Biochemist: The target is a phage tail assembly protein from Megamonas, possibly just one domain of it: MKVILNKGINVNDNIVTEIDLDFDKLTGKDLIAAEKETRHLGDQTPSVLLSMTYQASIVAKIVGVPVDDILALSATDFKKLIAPTASFLLG

The starting nanobody, numbered sequentially along its chain, is: EVQLVESGGGLVQAGGSLRLFCAASGFTLSGSAVAWLRQAPGKRREWVALINSDGDTFYADSVKDRFTISRDNAKNTVSLQMNSLKPEDTAIYFCARDESTWSLLWGQGTQVTVSS

Structure prediction before any mutation:
């Protein structure tokens, strides 16, 4: 799934505005690791399926950046990545 | 007995409004994260709106500025006000609440049909 960012994200010293959210590359280990990262970041939402921190952690793993880089995106770019990720996790 | 029950669905003309309700019995919704999702015929279920435990609200871009999620703790309900409805909003609408780390408690869904 292709997402076009307004400002983009720095990946290896390049500003990237086109992100391919390829959820098919994720494994069960990735989902578990994202849960541990979510709790480490202080998000105590009982189900991670409803946690935007978890959704950001999943995006970070797909893109290959630290989760803090996803959390630091503009609100518009963050929402563009989070909405399809929420639909994947909840669908 | 623990249940979520959606209500308020129906048939409406494009440009119209509906208000959906998600009512809990056997537990309280206060302090819970609650989401609305929808599933159109032949499509995957998609997230629509979320109200988190702190009361913050979030929306999918496709419904932003048209839909409003709200919580009424006194009535133990969460609602979804849907304005400016479009035929593409036609779907079964589900509410869901936190259950465990990897699971949600789901309602059975309510049908919304928007005719042109």
């Amino acid at each position: 799934m292709k997402v076009i960012l307004n400002k983009g994200i720095n990946v290896n010293d390049n500003i990237v505005t086109e992100i391919d959210l390829d959820f098919d590359k994720l494994t069960g280990k990735d989902l578990i690791a994202a849960e541990k990262e979510t709790r480490h970041l202080g998000d105590q939402t009982p189900s991670v399926l409803l946690s935007m921190t978890y959704q950001a952690s999943i995006v970070a793993k797909i893109v290959g950046v630290p989760v803090d880089d996803i959390l630091a995106l503009s609100a518009t770019d963050f929402k563009k990545l989070i909405a399809p990720t929420a639909s994947f996790l909840l669908g | 007995e623990v249940q979520l029950v959606e209500s308020g669905g129906g048939l409406v003309q494009a440009g119209g409004s509906l208000r959906l309700f998600c009512a809990a019995s056997g537990f309280t919704l206060s302090g819970s994260a609650v989401a609305w999702l929808r599933q159109a015929p032949g499509k995957r279920r998609e997230w629509v709106a979320l109200i988190n435990s702190d009361g913050d609200t979030f929306y999918a871009d496709s419904v932003k500025d048209r839909f409003t999620i709200s919580r009424d703790n006194a009535k133990n309900t969460v609602s979804l006000q849907m304005n400016s409805l479009k035929p593409e909003d036609t779907a079964i609408y589900f509410c869901a609440r936190d259950e465990s780390t990897w699971s949600l408690l789901w309602g059975q869904g309510t049908q919304v049909t928007v005719s042109s």

Structural biologist: Every structure and change in binding we discuss is a computed prediction, not an experimental observation.

Biochemist: What does A33N do in the nanobody's CDR1?

Structural biologist: It ranks better and becomes the incumbent, the design to beat. Asparagine rests against the target's L50, as alanine did, and its larger side chain may fill the space more fully. Framework R45 also gains a hydrogen bond to the backbone of target L90, so the benefit need not be local.

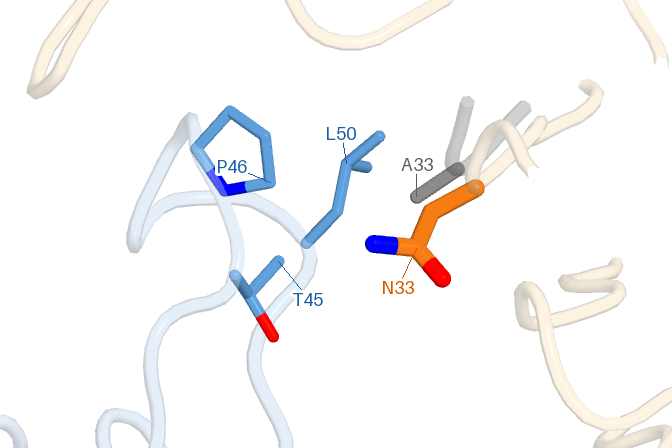
A33N near target T45, P46 and L50, with the old side chain gray, the new one orange and target residues blue. Dashes in these pictures mark polar contacts in a single prediction; the text goes by what most predictions agree on, which may be fewer bonds.

Biochemist: What about S103G/L104D in CDR3?

Structural biologist: That mutant ranks far worse, and has no reliable docked structure. S103 only grazes the target, but L104 lies against target L49 and L50. A charge beside those leucines is plausibly costly, although glycine could also loosen the loop.

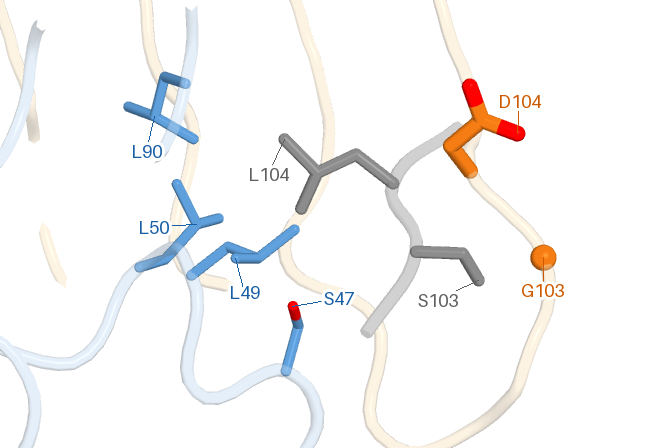
S103G/L104D laid onto the earlier design's pose, with target S47, L49, L50 and L90.

Biochemist: And F58I/D98V, spanning CDR2 and CDR3?

Structural biologist: Predicted affinity is much lower, and the binder's placement becomes uncertain. In the incumbent, F58 touches target M52, while D98 sits against target P46 and S47 and hydrogen-bonds to the S47 backbone. Valine's side chain cannot make that bond, but I can't separate its effect from the isoleucine's.

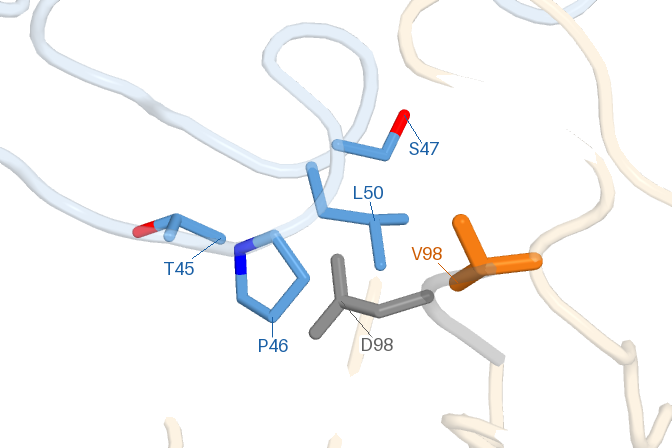
D98V beside target T45, P46, S47 and L50.

Biochemist: How does S100L fare?

Structural biologist: It ranks worse. S100 in CDR3 uses its backbone to hydrogen-bond with target S47. With leucine there is no trustworthy pose to inspect, so I can only suggest that a bulky, oily side chain disturbs this stretch of the loop.

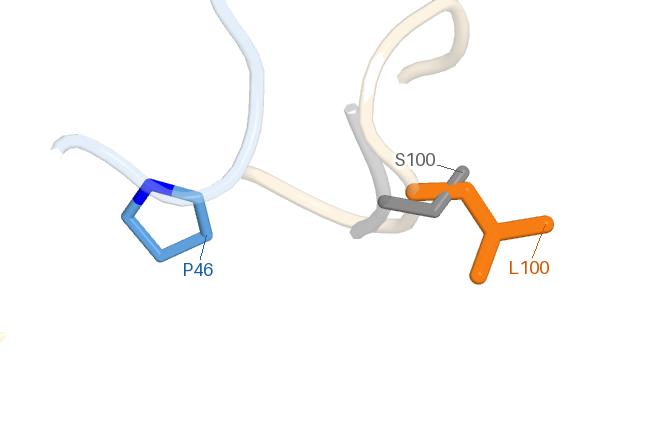
S100L beside target P46.

Biochemist: What happens with R97K, also in CDR3?

Structural biologist: The mutant is predicted to bind more tightly, so K97 joins N33 in the incumbent. Arginine and lysine are both positive, and both merely brush target L50. The contacts don't explain the gain.

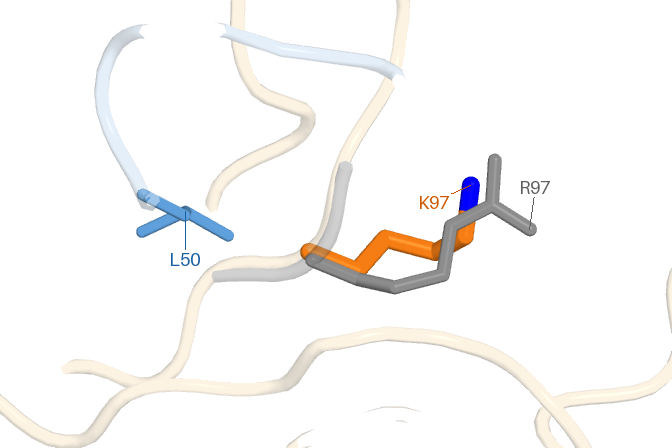
R97K beside target L50.

Biochemist: Back at position 100, what about S100G?

Structural biologist: It is predicted to be harmful. The backbone hydrogen bond to target S47 survives, and binder S103 even adds one to the same residue. Since leucine and glycine both fall short, serine may help hold the loop's shape, being small and polar without glycine's flexibility.

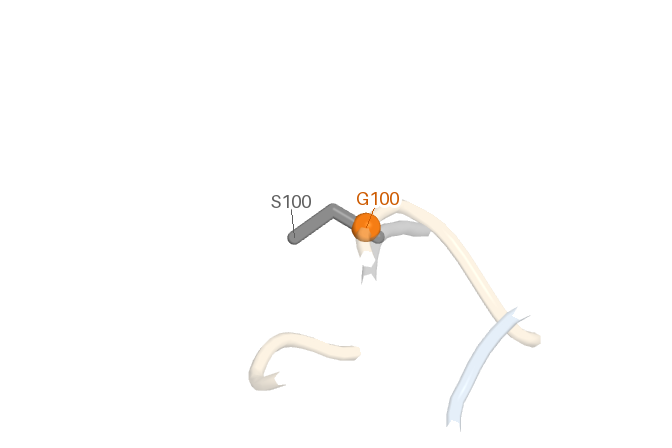
S100G, with no target residue close enough to be drawn.

Biochemist: What comes of T57D/F58L in CDR2?

Structural biologist: Predicted affinity is far higher, and both mutations enter the incumbent. T57 has no steady contact, whereas D57 forms a salt bridge with target K79 and hydrogen-bonds to it through the backbone. F58 lies on target M52, but L58 settles against the helical target residues K79, I82 and A83.

The wider interface shifts too. Binder D56 now meets target M52, binder T101 gains a backbone hydrogen bond with target P46, and framework K64 no longer sits near the like charge of target K79. Binder W47 trades its hydrogen bond to target S87 for packing, and binder W102 leaves target L31. Better matching of charge and shape is a reasonable inference, but neither mutation can take the credit alone.

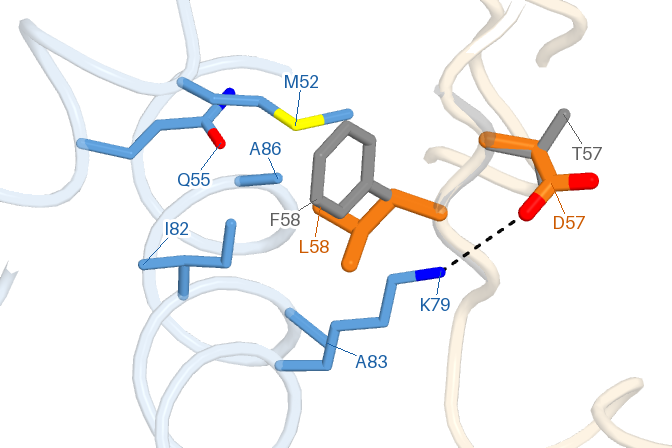
T57D/F58L, with the old binder laid onto the new pose, near target M52, K79, I82 and A83.

Biochemist: How does D98M compare with that incumbent?

Structural biologist: It ranks far worse. Methionine keeps touching target P46 and S47 and reaches T45 and L50 as well, but the hydrogen bond to the S47 backbone is gone. Binder N33 gains a bond to the backbone of target L50, to no avail. Extra nonpolar contact apparently cannot replace aspartate's polar anchor.

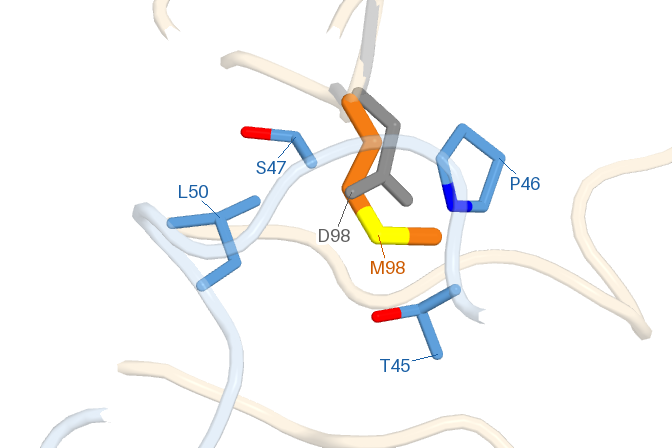
D98M among target T45, P46, S47 and L50.

Biochemist: And N33Y/D57T?

Structural biologist: This pair is predicted to bind much more weakly. Tyrosine keeps the contact with target L50, and also lies against target T45 and hydrogen-bonds to it. T57 retains the backbone bond to target K79 but cannot form the salt bridge. Elsewhere, binder D98 loses its bond to target S47, and binder D56 leaves target M52. Either mutation could be responsible.

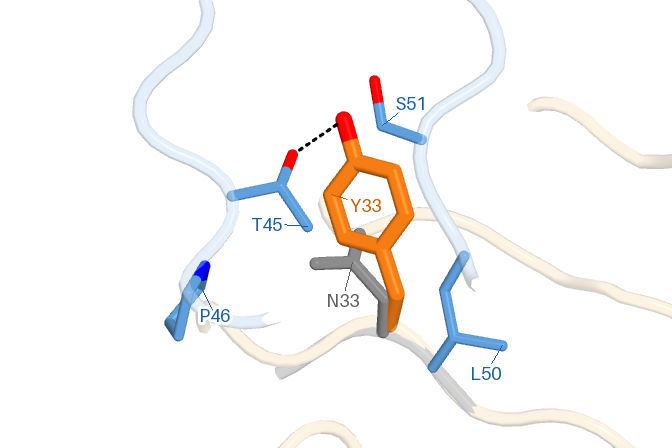
N33Y near target T45, P46, L50 and S51.

Biochemist: What does D98T/L104S do?

Structural biologist: It ranks far worse, with no dependable binding pose. Threonine is shorter than aspartate and uncharged, so it may fail to hold the backbone of target S47. Serine removes the leucine that covers target L50. Both losses could matter, and this mutant doesn't distinguish them.

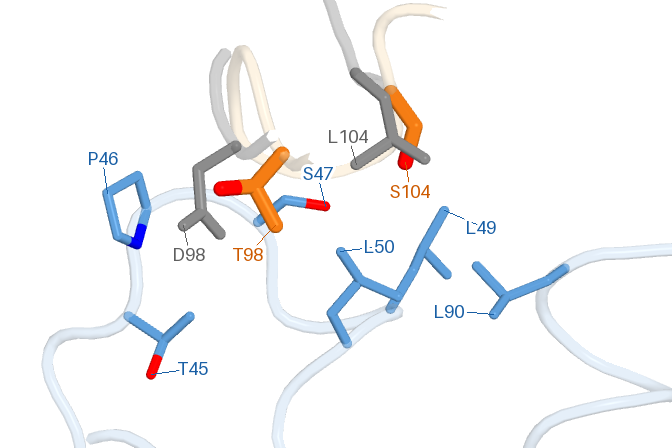
D98T/L104S near target P46, S47, L49 and L50.

Biochemist: What about L58N?

Structural biologist: Predicted affinity is essentially unchanged, and the incumbent stays. Asparagine gives up leucine's contacts with target I82 and A83, but remains against K79 and hydrogen-bonds to its backbone. A few contacts appear elsewhere, including binder L104 with target L49. The gains may offset the lost packing, so position 58 seems not to require a hydrophobic residue.

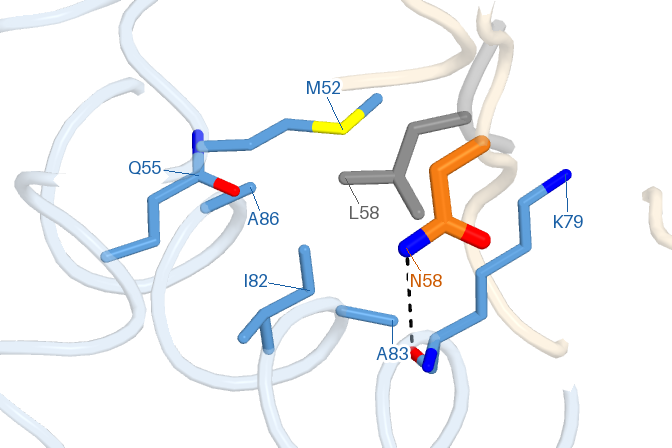
L58N near target K79, I82 and A83.

Biochemist: And N33Y on its own?

Structural biologist: It ranks worse. The ring adds target T45 to the existing contact with L50, but binder D98 again loses its hydrogen bond to target S47. Tyrosine may crowd that neighboring anchor. The drop is smaller than with N33Y/D57T, which suggests that D57T carries a cost of its own there.

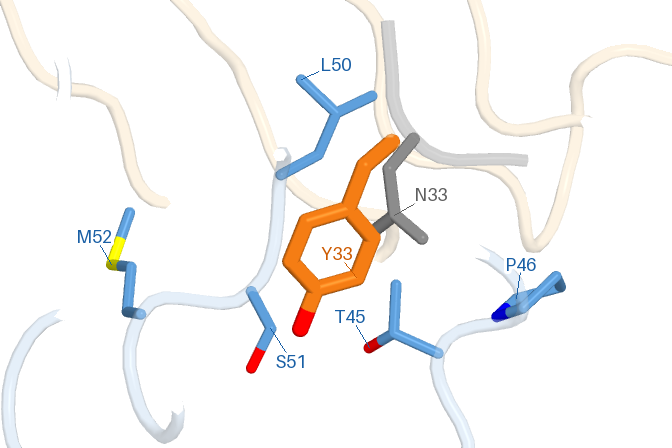
N33Y near target T45, P46, L50 and M52.

Biochemist: What is the prediction for D98Y?

Structural biologist: Much weaker binding is expected. Tyrosine still lies against target P46 and S47, but lacks aspartate's bond to the S47 backbone, and binder T101 loses its backbone bond with target P46. As with methionine, a larger, uncharged side chain seems unable to do aspartate's job.

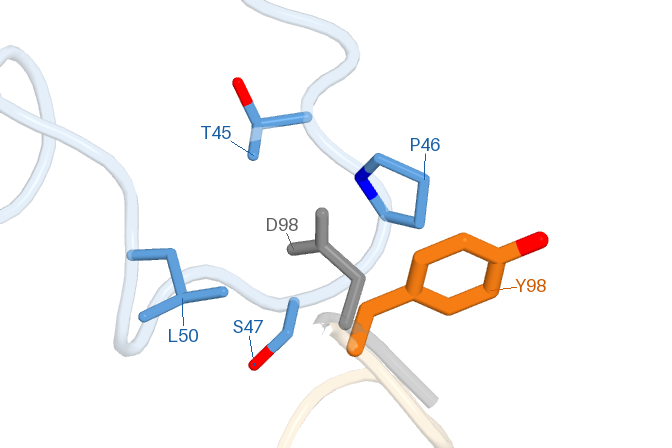
D98Y beside target T45, P46, S47 and L50.

Biochemist: How does L58Y turn out?

Structural biologist: It is predicted to be very harmful. Tyrosine keeps target I82 and A83, reaches M52 and Q55, and hydrogen-bonds to Q55. However, it leaves target K79, and binder D57 loses its salt bridge there. Given that leucine and asparagine do comparably well, the ring's bulk may be shifting CDR2 out of its preferred position.

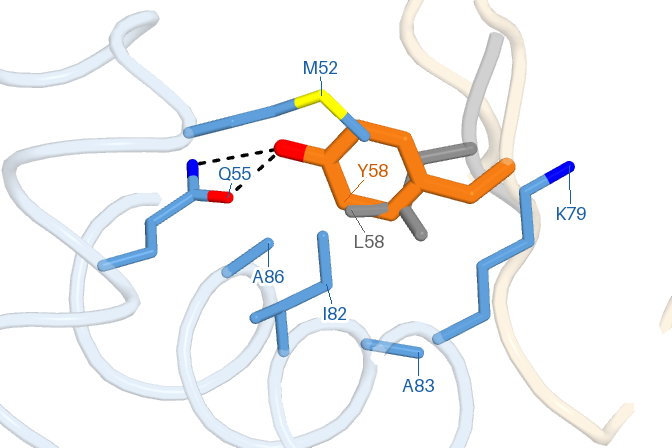
L58Y among target M52, Q55, K79, I82 and A83.

Biochemist: And L58W/D98L?

Structural biologist: That mutant ranks far worse, and its docking is too uncertain to read contacts from. It puts a still larger ring where leucine meets target K79, I82 and A83, and removes the carboxylate that bonds to target S47. Both resemble earlier unfavorable mutations, but their shares are unknown.

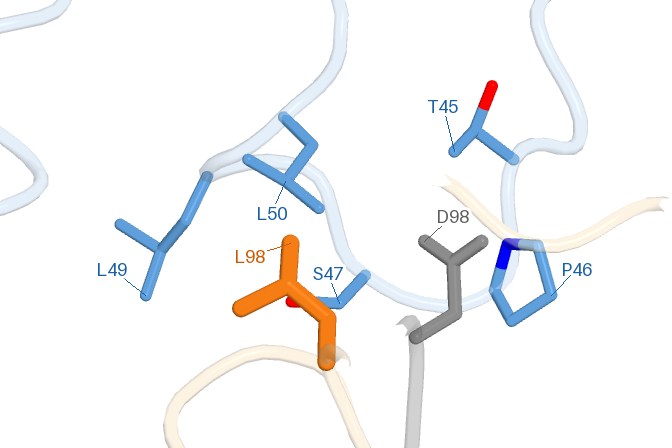
D98L near target P46, S47, L49 and L50.

Biochemist: What about E99S/L104W in CDR3?

Structural biologist: Predicted affinity is far lower. Position 99 has only glancing contact with the target, whether as glutamate or serine. Tryptophan at 104 leaves target L50 for L49 and L90, and binder D98 loses its bond to target S47, although binder S103 gains one. The large ring may displace the loop, but losing E99's charge could also contribute.

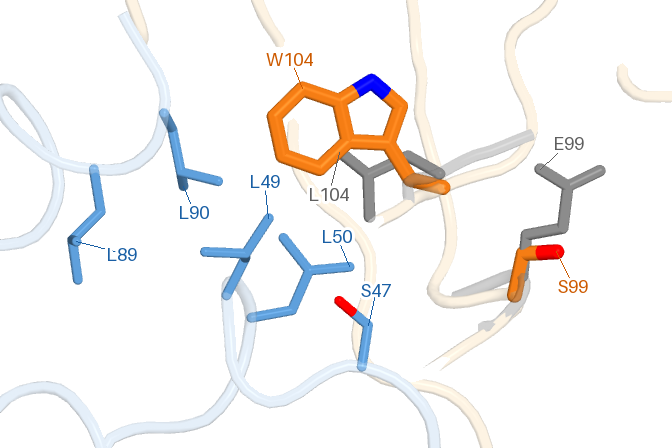
E99S/L104W near target S47, L49, L50 and L90.

Biochemist: What does D57E do?

Structural biologist: It is predicted to be harmless, ranking about level with the incumbent, which stays. Glutamate only skims target M52 and K79, without aspartate's salt bridge or backbone bond. Those particular bonds therefore look dispensable. A negative charge in the vicinity of target K79 may be enough, though the contacts don't establish that.

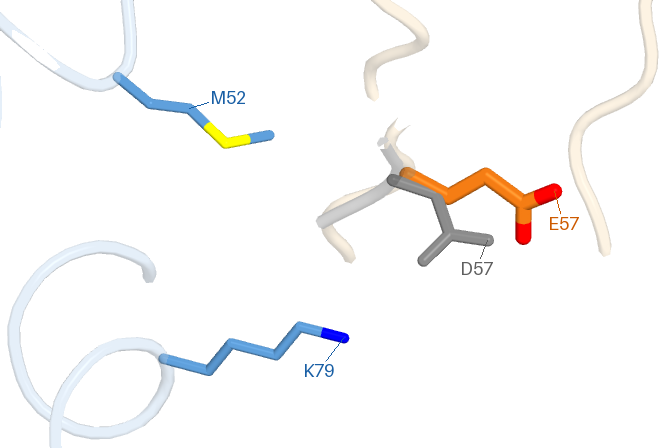
D57E beside target M52 and K79.

Biochemist: Which design comes out best overall?

Structural biologist: The one carrying A33N/T57D/F58L/R97K, which ranks far better than the starting nanobody and has a confidently predicted interface.

Its sequence is: EVQLVESGGGLVQAGGSLRLFCAASGFTLSGSNVAWLRQAPGKRREWVALINSDGDDLYADSVKDRFTISRDNAKNTVSLQMNSLKPEDTAIYFCAKDESTWSLLWGQGTQVTVSS

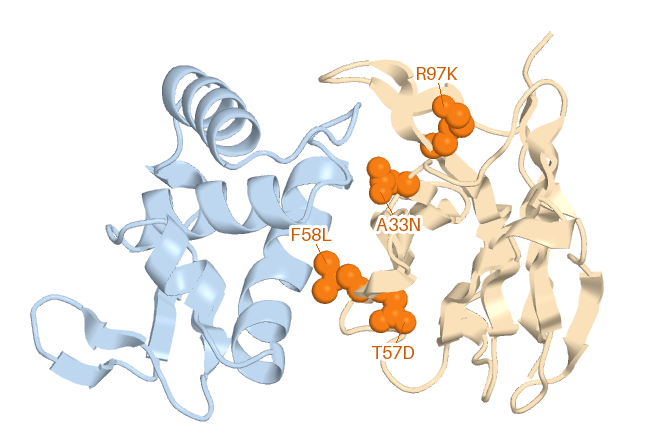
The whole final complex, with the target pale blue, the binder pale orange and side chains that differ from the start as orange spheres.

Biochemist: So what does this target want from a binder?

Structural biologist: The predictions favor a CDR3 that hydrogen-bonds along the target loop from P46 to V48, using the binder's D98, S100 and T101. Aspartate is preferred at 98, where every replacement, alone or paired, ranks far worse. Serine suits 100, and lysine beats arginine at 97 for unclear reasons. Target L50 is covered by the binder's N33 and L104. Asparagine outranks both alanine and tyrosine at 33, while the case for leucine at 104 rests only on double mutants.

In CDR2, the predictions favor an acidic residue at 57 near target K79, and a medium-sized leucine or asparagine at 58. Binder W102 meets target E35, V48 and Y54, and framework L37 and W47 cover the target helix around A83 to L90, though no mutant probes those binder positions.

The changes to avoid are bulky rings at 33 and 58, and anything that costs D98 its bond to the backbone of target S47. Added contacts repeatedly fail to make up for losing that anchor.